Side-chain changes in a minibinder against a KTSC domain

The target was a KTSC domain-containing protein from an unclassified Mesorhizobium: MPSTSIRKFDYDPNTRVLSVWFVASGKHYEVLDVPADAVAAFKVAFAKGVYFNSHIRNRYTVRLAPER

The starting design was a 91-residue minibinder: MSRKERITTAIEFTLDEFESIIFFLDNGGGANEEDIEALIDNLPFLSASSRRRLRRFLRRRARTRGKRREVKEALRDLRARLRELLALLRA

Predicted complex (target, then binder):
């Protein structure tokens, strides 16, 4: 079940960047240097917003994605 | 990325979470209690005891039909305080 706040996510294992997009704002954030096993745990989490805020957000660098 | 940039990005991220939850509440949706609790845990201006009290207050009310307005009002107040902090950091 997607969280109330995260609309979608995408992971690039070559760059180790986890991308998340917010429901209301549509903003795209990048989470840097995330190991694949952390992403796998995030994917199976029931409450993805809780998992992200508890286990990912404060452990890895988060930035607003550059516009293209 | 500088320490200031990391802090302001974390605040912006939390503000975007507030926007999504408030959007659902404005459109008649129920609040996900766990998402609200995660927001409270990431507020930089709360003590541990204040977080516990606020989490309990919101958890009880988020699932009570007649109390969702109180939850939305509390979230809007917290959002406003967080926006003020962001503005101060950027000044």
């Amino acid at each position: 079940m997607p969280s109330t706040s995260i609309r979608k996510f995408d992971y690039d294992p070559n760059t180790r960047v986890l991308s998340v997009w917010f429901v209301a704002s549509g903003k795209h954030y990048e989470v840097l240097d995330v190991p694949a096993d952390a992403v796998a745990a995030f994917k199976v989490a029931f409450a993805k917003g809780v998992y992200f805020n508890s286990h990912i957000r404060n452990r890895y660098t988060v930035r607003l994605a550059p516009e293209r | 990325m500088s320490r200031k940039e990391r802090i302001t990005t974390a605040i912006e991220f939390t503000l975007d979470e507030f926007e999504s939850i408030i959007f659902f509440l404005d459109n008649g949706g129920g609040a996900n209690e766990e998402d609200i609790e995660a927001l409270i845990d990431n507020l930089p201006f709360l003590s541990a005891s204040s977080r516990r009290r606020l989490r309990r207050f919101l958890r009880r009310r988020a699932r009570t039909r007649g109390k969702r307005r109180e939850v939305k009002e509390a979230l809007r107040d917290l959002r406003a305080r967080l926006r003020e902090l962001l503005a101060l950091l950027r000044a």

All structures and binding outcomes here were predicted computationally, and none was measured.

The binder's first helix lay across the target's strands, with binder F13 among target V20, F22, Y29, F52, R57 and V62. Further along, it reached the target loops bearing T4, S5, A24 and S25. The second helix met the target's helical residues V50, N53 and R57. Each candidate was made from the best design so far, the incumbent, and compared with it.

What E12M, F13W and I21L produced was weaker predicted binding. Binder E12 and I21 had only grazed the target, whereas F13 had occupied its aromatic patch. Tryptophan may have been too bulky there, but the candidate could not be placed reliably, and the starting design stayed.

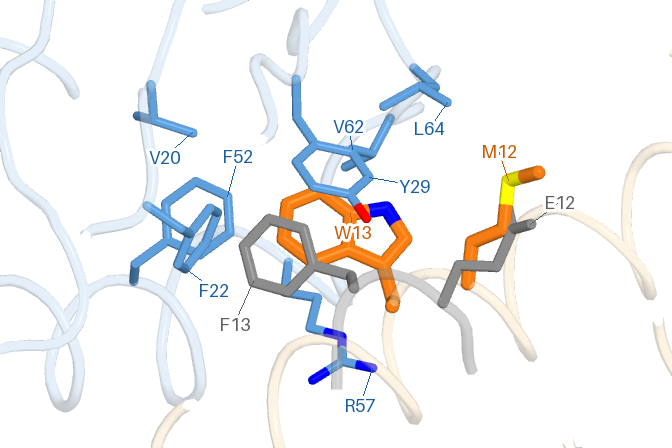
F13W and E12M are shown with old side chains gray, new ones orange, and target residues including F22, Y29 and F52 blue. Dashes in these pictures mark polar contacts in a single prediction; the discussion ignores those that don't recur across predictions.

With A10Q, F13L and S20H, affinity was expected to increase. Binder Q10 kept alanine's backbone hydrogen bond to target R57 and added bonds to that residue's backbone and side chain. L13 retained the phenylalanine's partners except target V20, while H20 gave up a bond to target A24 and rested against T4 and S5. The fuller grip on R57 plausibly helped, though no change was isolated. This became the incumbent.

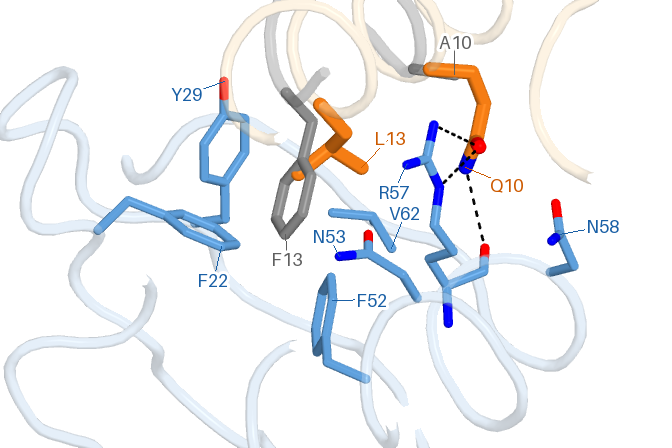
F13L and A10Q are shown with target residues including F22, F52 and R57.

For T9V, L13Y and H20V, the predicted direction of binding was steeply downward. Binder T9 had lain against target Y29, V62 and R63, L13 in the aromatic patch, and H20 by target T4 and S5. No dependable complex emerged, so a poor fit of tyrosine's ring and hydroxyl remained a guess.

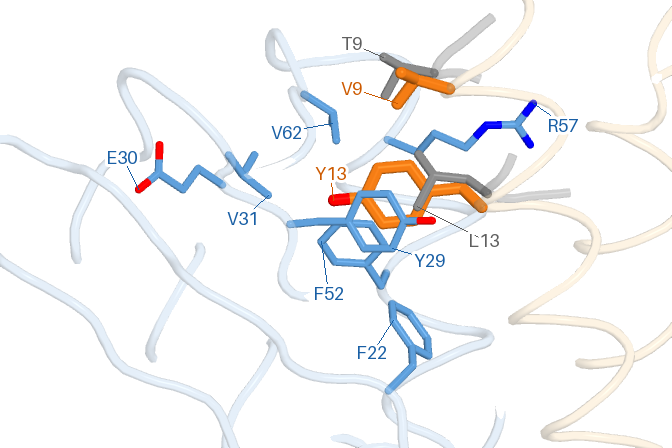
L13Y and T9V appear with target residues including Y29, F52 and V62.

E12V, E19D and N42H produced weaker modelled binding. Binder V12 exchanged a salt bridge to target K27 for packing against K27 and Y29, and position 19 stayed marginal. H42 kept the bond to the backbone of target N53 and bonded to R57, but lost N58. Either lost polar interaction could have mattered.

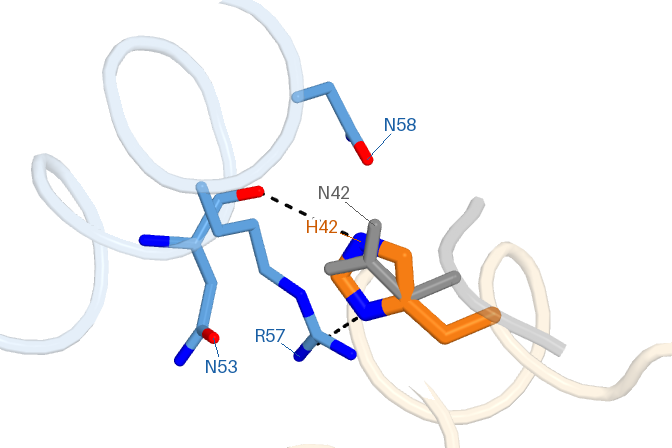
N42H is shown beside target N53, R57 and N58.

Given T9I, T14I and E17W, affinity was predicted to stay about level, and the incumbent remained. Binder I9 lost target R63, and I14 replaced a hydrogen bond to R57 with packing. W17 still touched target N53, without glutamate's hydrogen bond to it or salt bridge to R57. Those polar links seemed replaceable, at least in this combination.

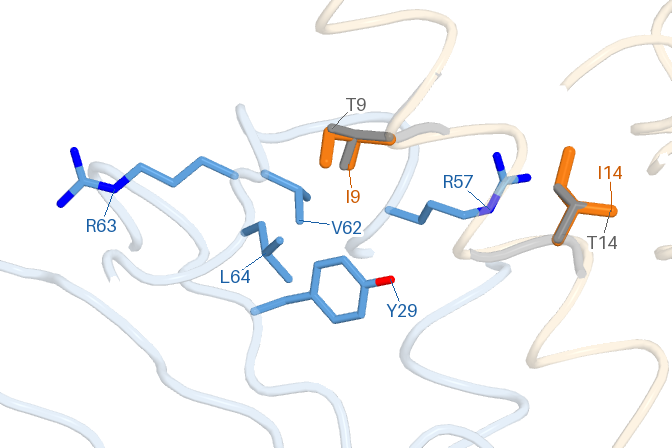
T9I and T14I appear with target residues including Y29, R57 and V62.

Under M1L, D16S and A38S, computed binding headed sharply downward, with no trustworthy placement. Binder D16 had hydrogen-bonded to target S25 and Y29, M1 had touched R63, and A38 had scarcely met the target. Serine was perhaps too short at position 16, though the other changes could have contributed.

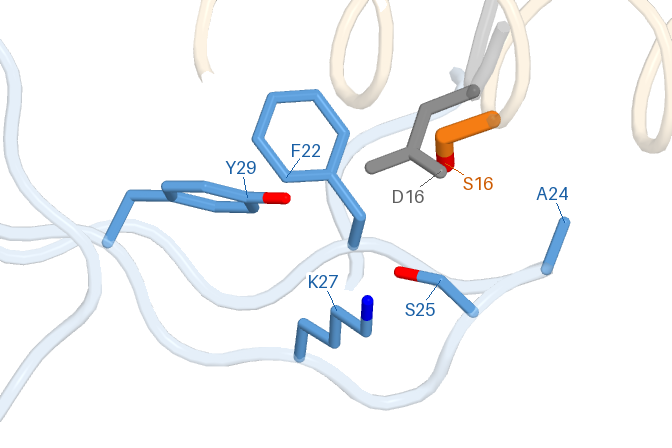
D16S is shown with target F22, A24, S25, K27 and Y29.

What L13A, E17W and F24M yielded was much weaker predicted binding, again without a settled complex. Binder W17 had been tolerated in other company, and F24 had only brushed the target. Suspicion therefore fell on A13, whose methyl group could hardly cover the hydrophobic surface that leucine had.

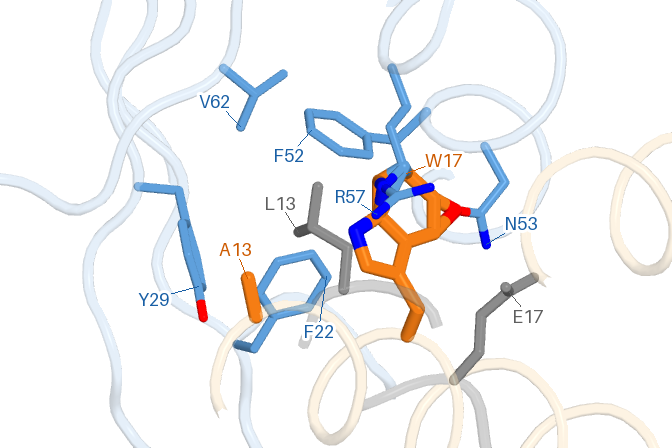
E17W and L13A appear with target residues including F22, F52 and N53.

With D16E alone, affinity was expected to rise greatly. Binder E16 kept the hydrogen bond to target S25, lost the one to Y29, and now lay against F22. The extra methylene apparently let it cover the ring while its carboxylate still reached the loop. Binder E19 also settled against target A24, while binder E12 lost its salt bridge to target K27. The change was carried forward.

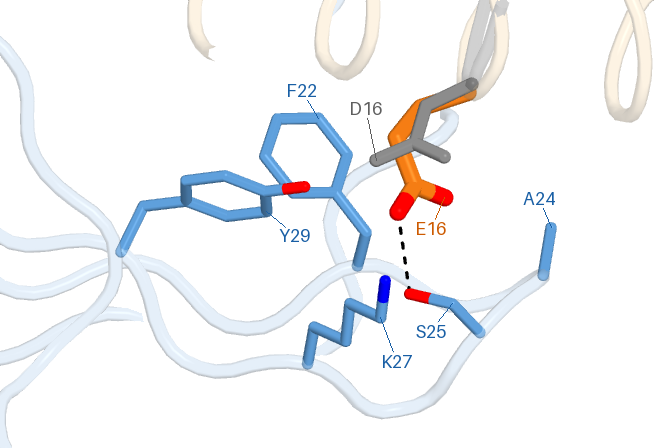
D16E is shown with target F22, A24, S25, K27 and Y29.

For T9V, E17L and D35F, predicted binding moved upward. Binder V9 kept threonine's partners, and L17 leaned on target N53, which the glutamate had by then only skimmed. F35 traded aspartate's hydrogen bond to target S3 for contact with S5, G49 and V50, and binder N42 gained a bond to target R57. Replacing carboxylates with nonpolar groups probably made burial cheaper. All three changes entered the incumbent, their shares unresolved.

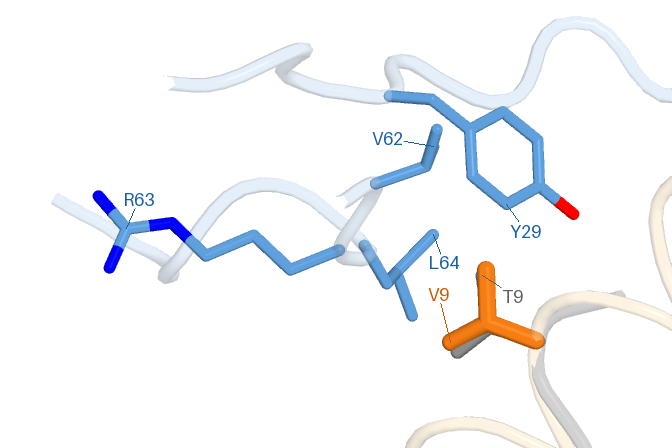
T9V appears beside target Y29, V62, R63 and L64.

L39I on its own produced weaker computed binding. Neither side chain made lasting contact with the target, yet binder F35 lost target G49, and binder N42 lost its bond to the backbone of target N53. A beta-branched residue may have shifted the second helix and so disturbed its neighbours.

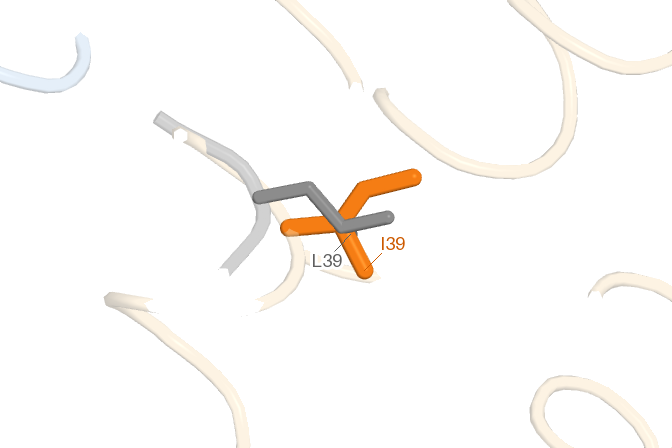
L39I is shown with no target residue near enough to draw.

With Q10S, A38G and L39I, affinity was expected to fall steeply. Binder S10 lacked glutamine's bond to the backbone of target R57, G38 lost a faint contact with N53, and binder N42 again released that residue's backbone. The shorter reach of serine, or glycine's tendency to loosen helices, probably added to the cost of L39I.

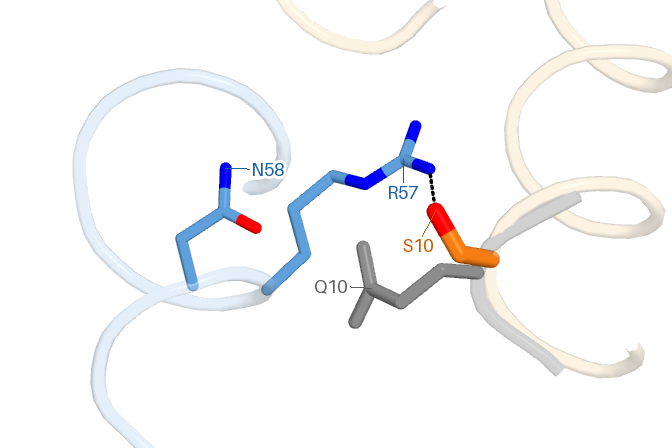
Q10S appears with target R57 and N58.

The modelled direction for E12M, L39I and P44N was strongly downward. From previously marginal positions, binder M12 reached target Y29 and L64, and N44 hydrogen-bonded to S54. However, binder L17, E34 and F35 came away from target N53, V50 and S5, respectively. New contacts at the edges seemingly could not repay those losses.

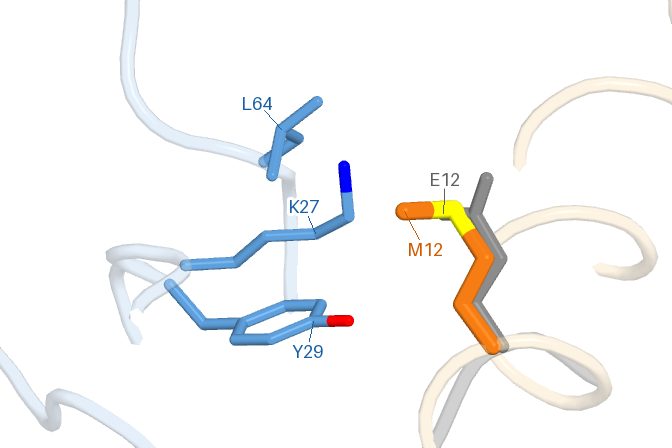
E12M is shown beside target K27, Y29 and L64.

What T14S, L39I and N42S gave was far weaker predicted binding. Binder S14 preserved the hydrogen bond to target R57, but S42 lost asparagine's bonds to N53, R57 and N58. Binder F35 also slipped off target S5 and G49. Serine looked too short for position 42, although L39I confounded the comparison.

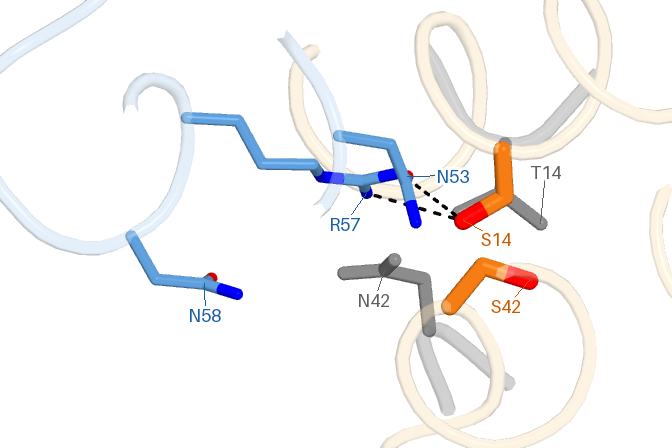
N42S and T14S appear with target N53, R57 and N58.

Given E12L, H20T and F35Y, affinity was predicted to drop greatly. Binder L12 met target Y29 and T20 bonded to S5, but the binder sat differently. Y35 left target S5 and G49 for F46 and A47, keeping V50. Binder L13 lost target F22, and binder Q10 its bond to the backbone of target R57, suggesting that the shift had compromised the centre of the interface.

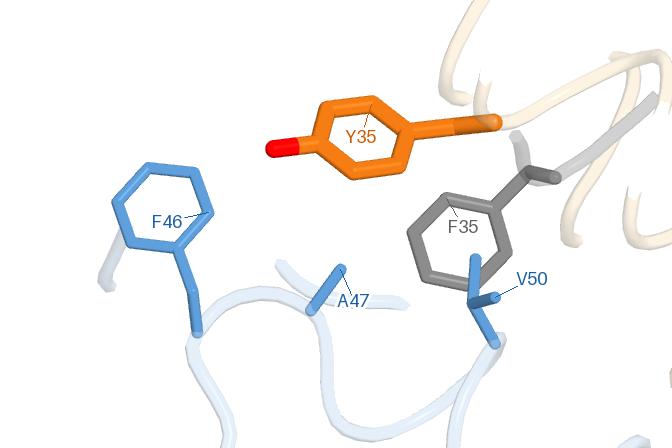
F35Y is shown with target F46, A47 and V50, the old binder overlaid on the new pose.

For L13F, E34K and F35Q, computed binding went sharply downward, and the binder found no reliable position. Binder E34 and F35 had both rested on target V50. Phenylalanine at 13 had been accommodated in the starting design, so the charge reversal at 34 or the loss of the ring at 35 may well have contributed.

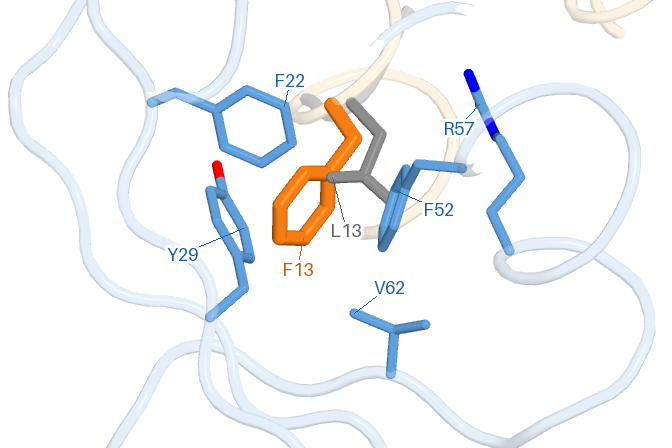
L13F appears with target F22, Y29, F52, R57 and V62, the variant overlaid on the earlier pose.

L17Q alone produced much weaker predicted binding and no convincing complex. Binder L17 had lain against target N53, and a similarly sized amide could not substitute. Nonpolar packing thus seemed important in this incumbent, although earlier designs had managed with glutamate, and the lone contact did not explain so large a loss.

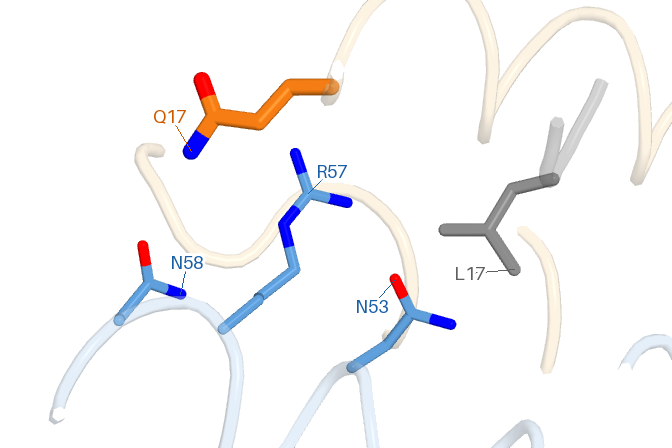
L17Q is shown with target N53, R57 and N58, the variant superposed on the earlier pose.

With E12R, F24M and N42D, affinity was expected to decrease greatly. Binder R12 lay against target Y29, while M24 lost the contact with S3 and only grazed P2. D42 formed a salt bridge to target R57 but gave up the bonds to N53 and N58. Aspartate lacks asparagine's side-chain hydrogen-bond donor, which may have outweighed the favorable charge.

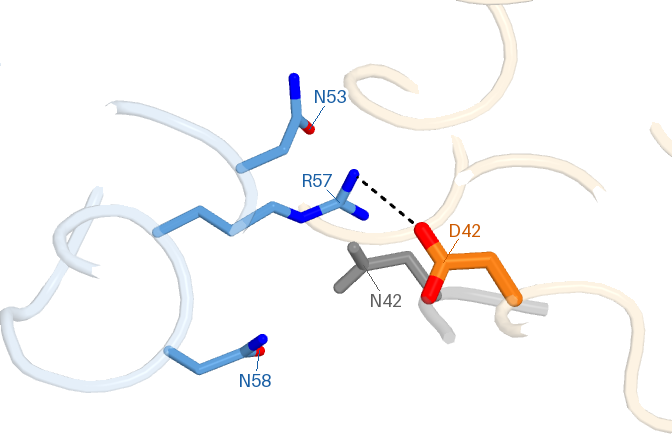
N42D appears beside target N53, R57 and N58.

Under H20D, F35Y and N42A, predicted binding ran steeply downward. Binder D20 bonded to target S5 but lost T4, and Y35 kept target G49 and V50 but lost S5. A42 merely brushed target R57. Removing asparagine's hydrogen bonds was a likely cost, though inseparable from the other changes.

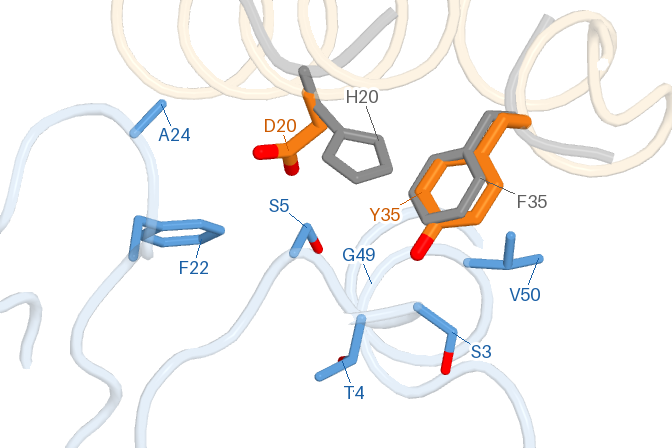
F35Y and H20D are shown with target residues including T4, S5, G49 and V50.

The best design overall carried T9V, A10Q, F13L, D16E, E17L, S20H and D35F. It was predicted to bind far better than the start, with a confidently modelled interface: MSRKERITVQIELTLELFEHIIFFLDNGGGANEEFIEALIDNLPFLSASSRRRLRRFLRRRARTRGKRREVKEALRDLRARLRELLALLRA

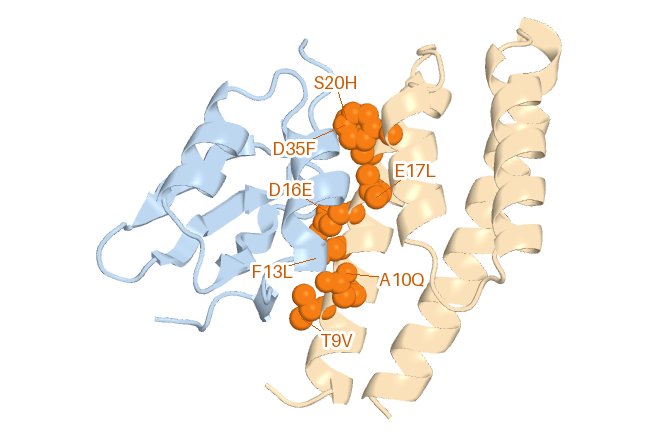
The final complex is shown with the target pale blue, the binder pale orange, and side chains differing from the start as orange spheres.

The predictions favored a hydrophobic centre with well-placed hydrogen bonds around it. Leucine at binder position 13 suited the patch of target F22, Y29, F52 and V62, while candidates with alanine, tyrosine or tryptophan there fared badly. Single changes gave the firmest evidence, favoring glutamate over aspartate at 16, spanning target F22 and S25, and leucine over glutamine at 17, against target N53.

Combined changes pointed to glutamine at binder position 10 and asparagine at 42, neutral amides able to bond to backbone and side chains around target R57, and to phenylalanine at 35 over target G49 and V50. Candidates with a shortened or acidic residue at 42, or tyrosine at 35, were disfavored. The predictions also argued for keeping binder L39, despite its lack of steady target contact, and against gaining peripheral contacts at the expense of central ones.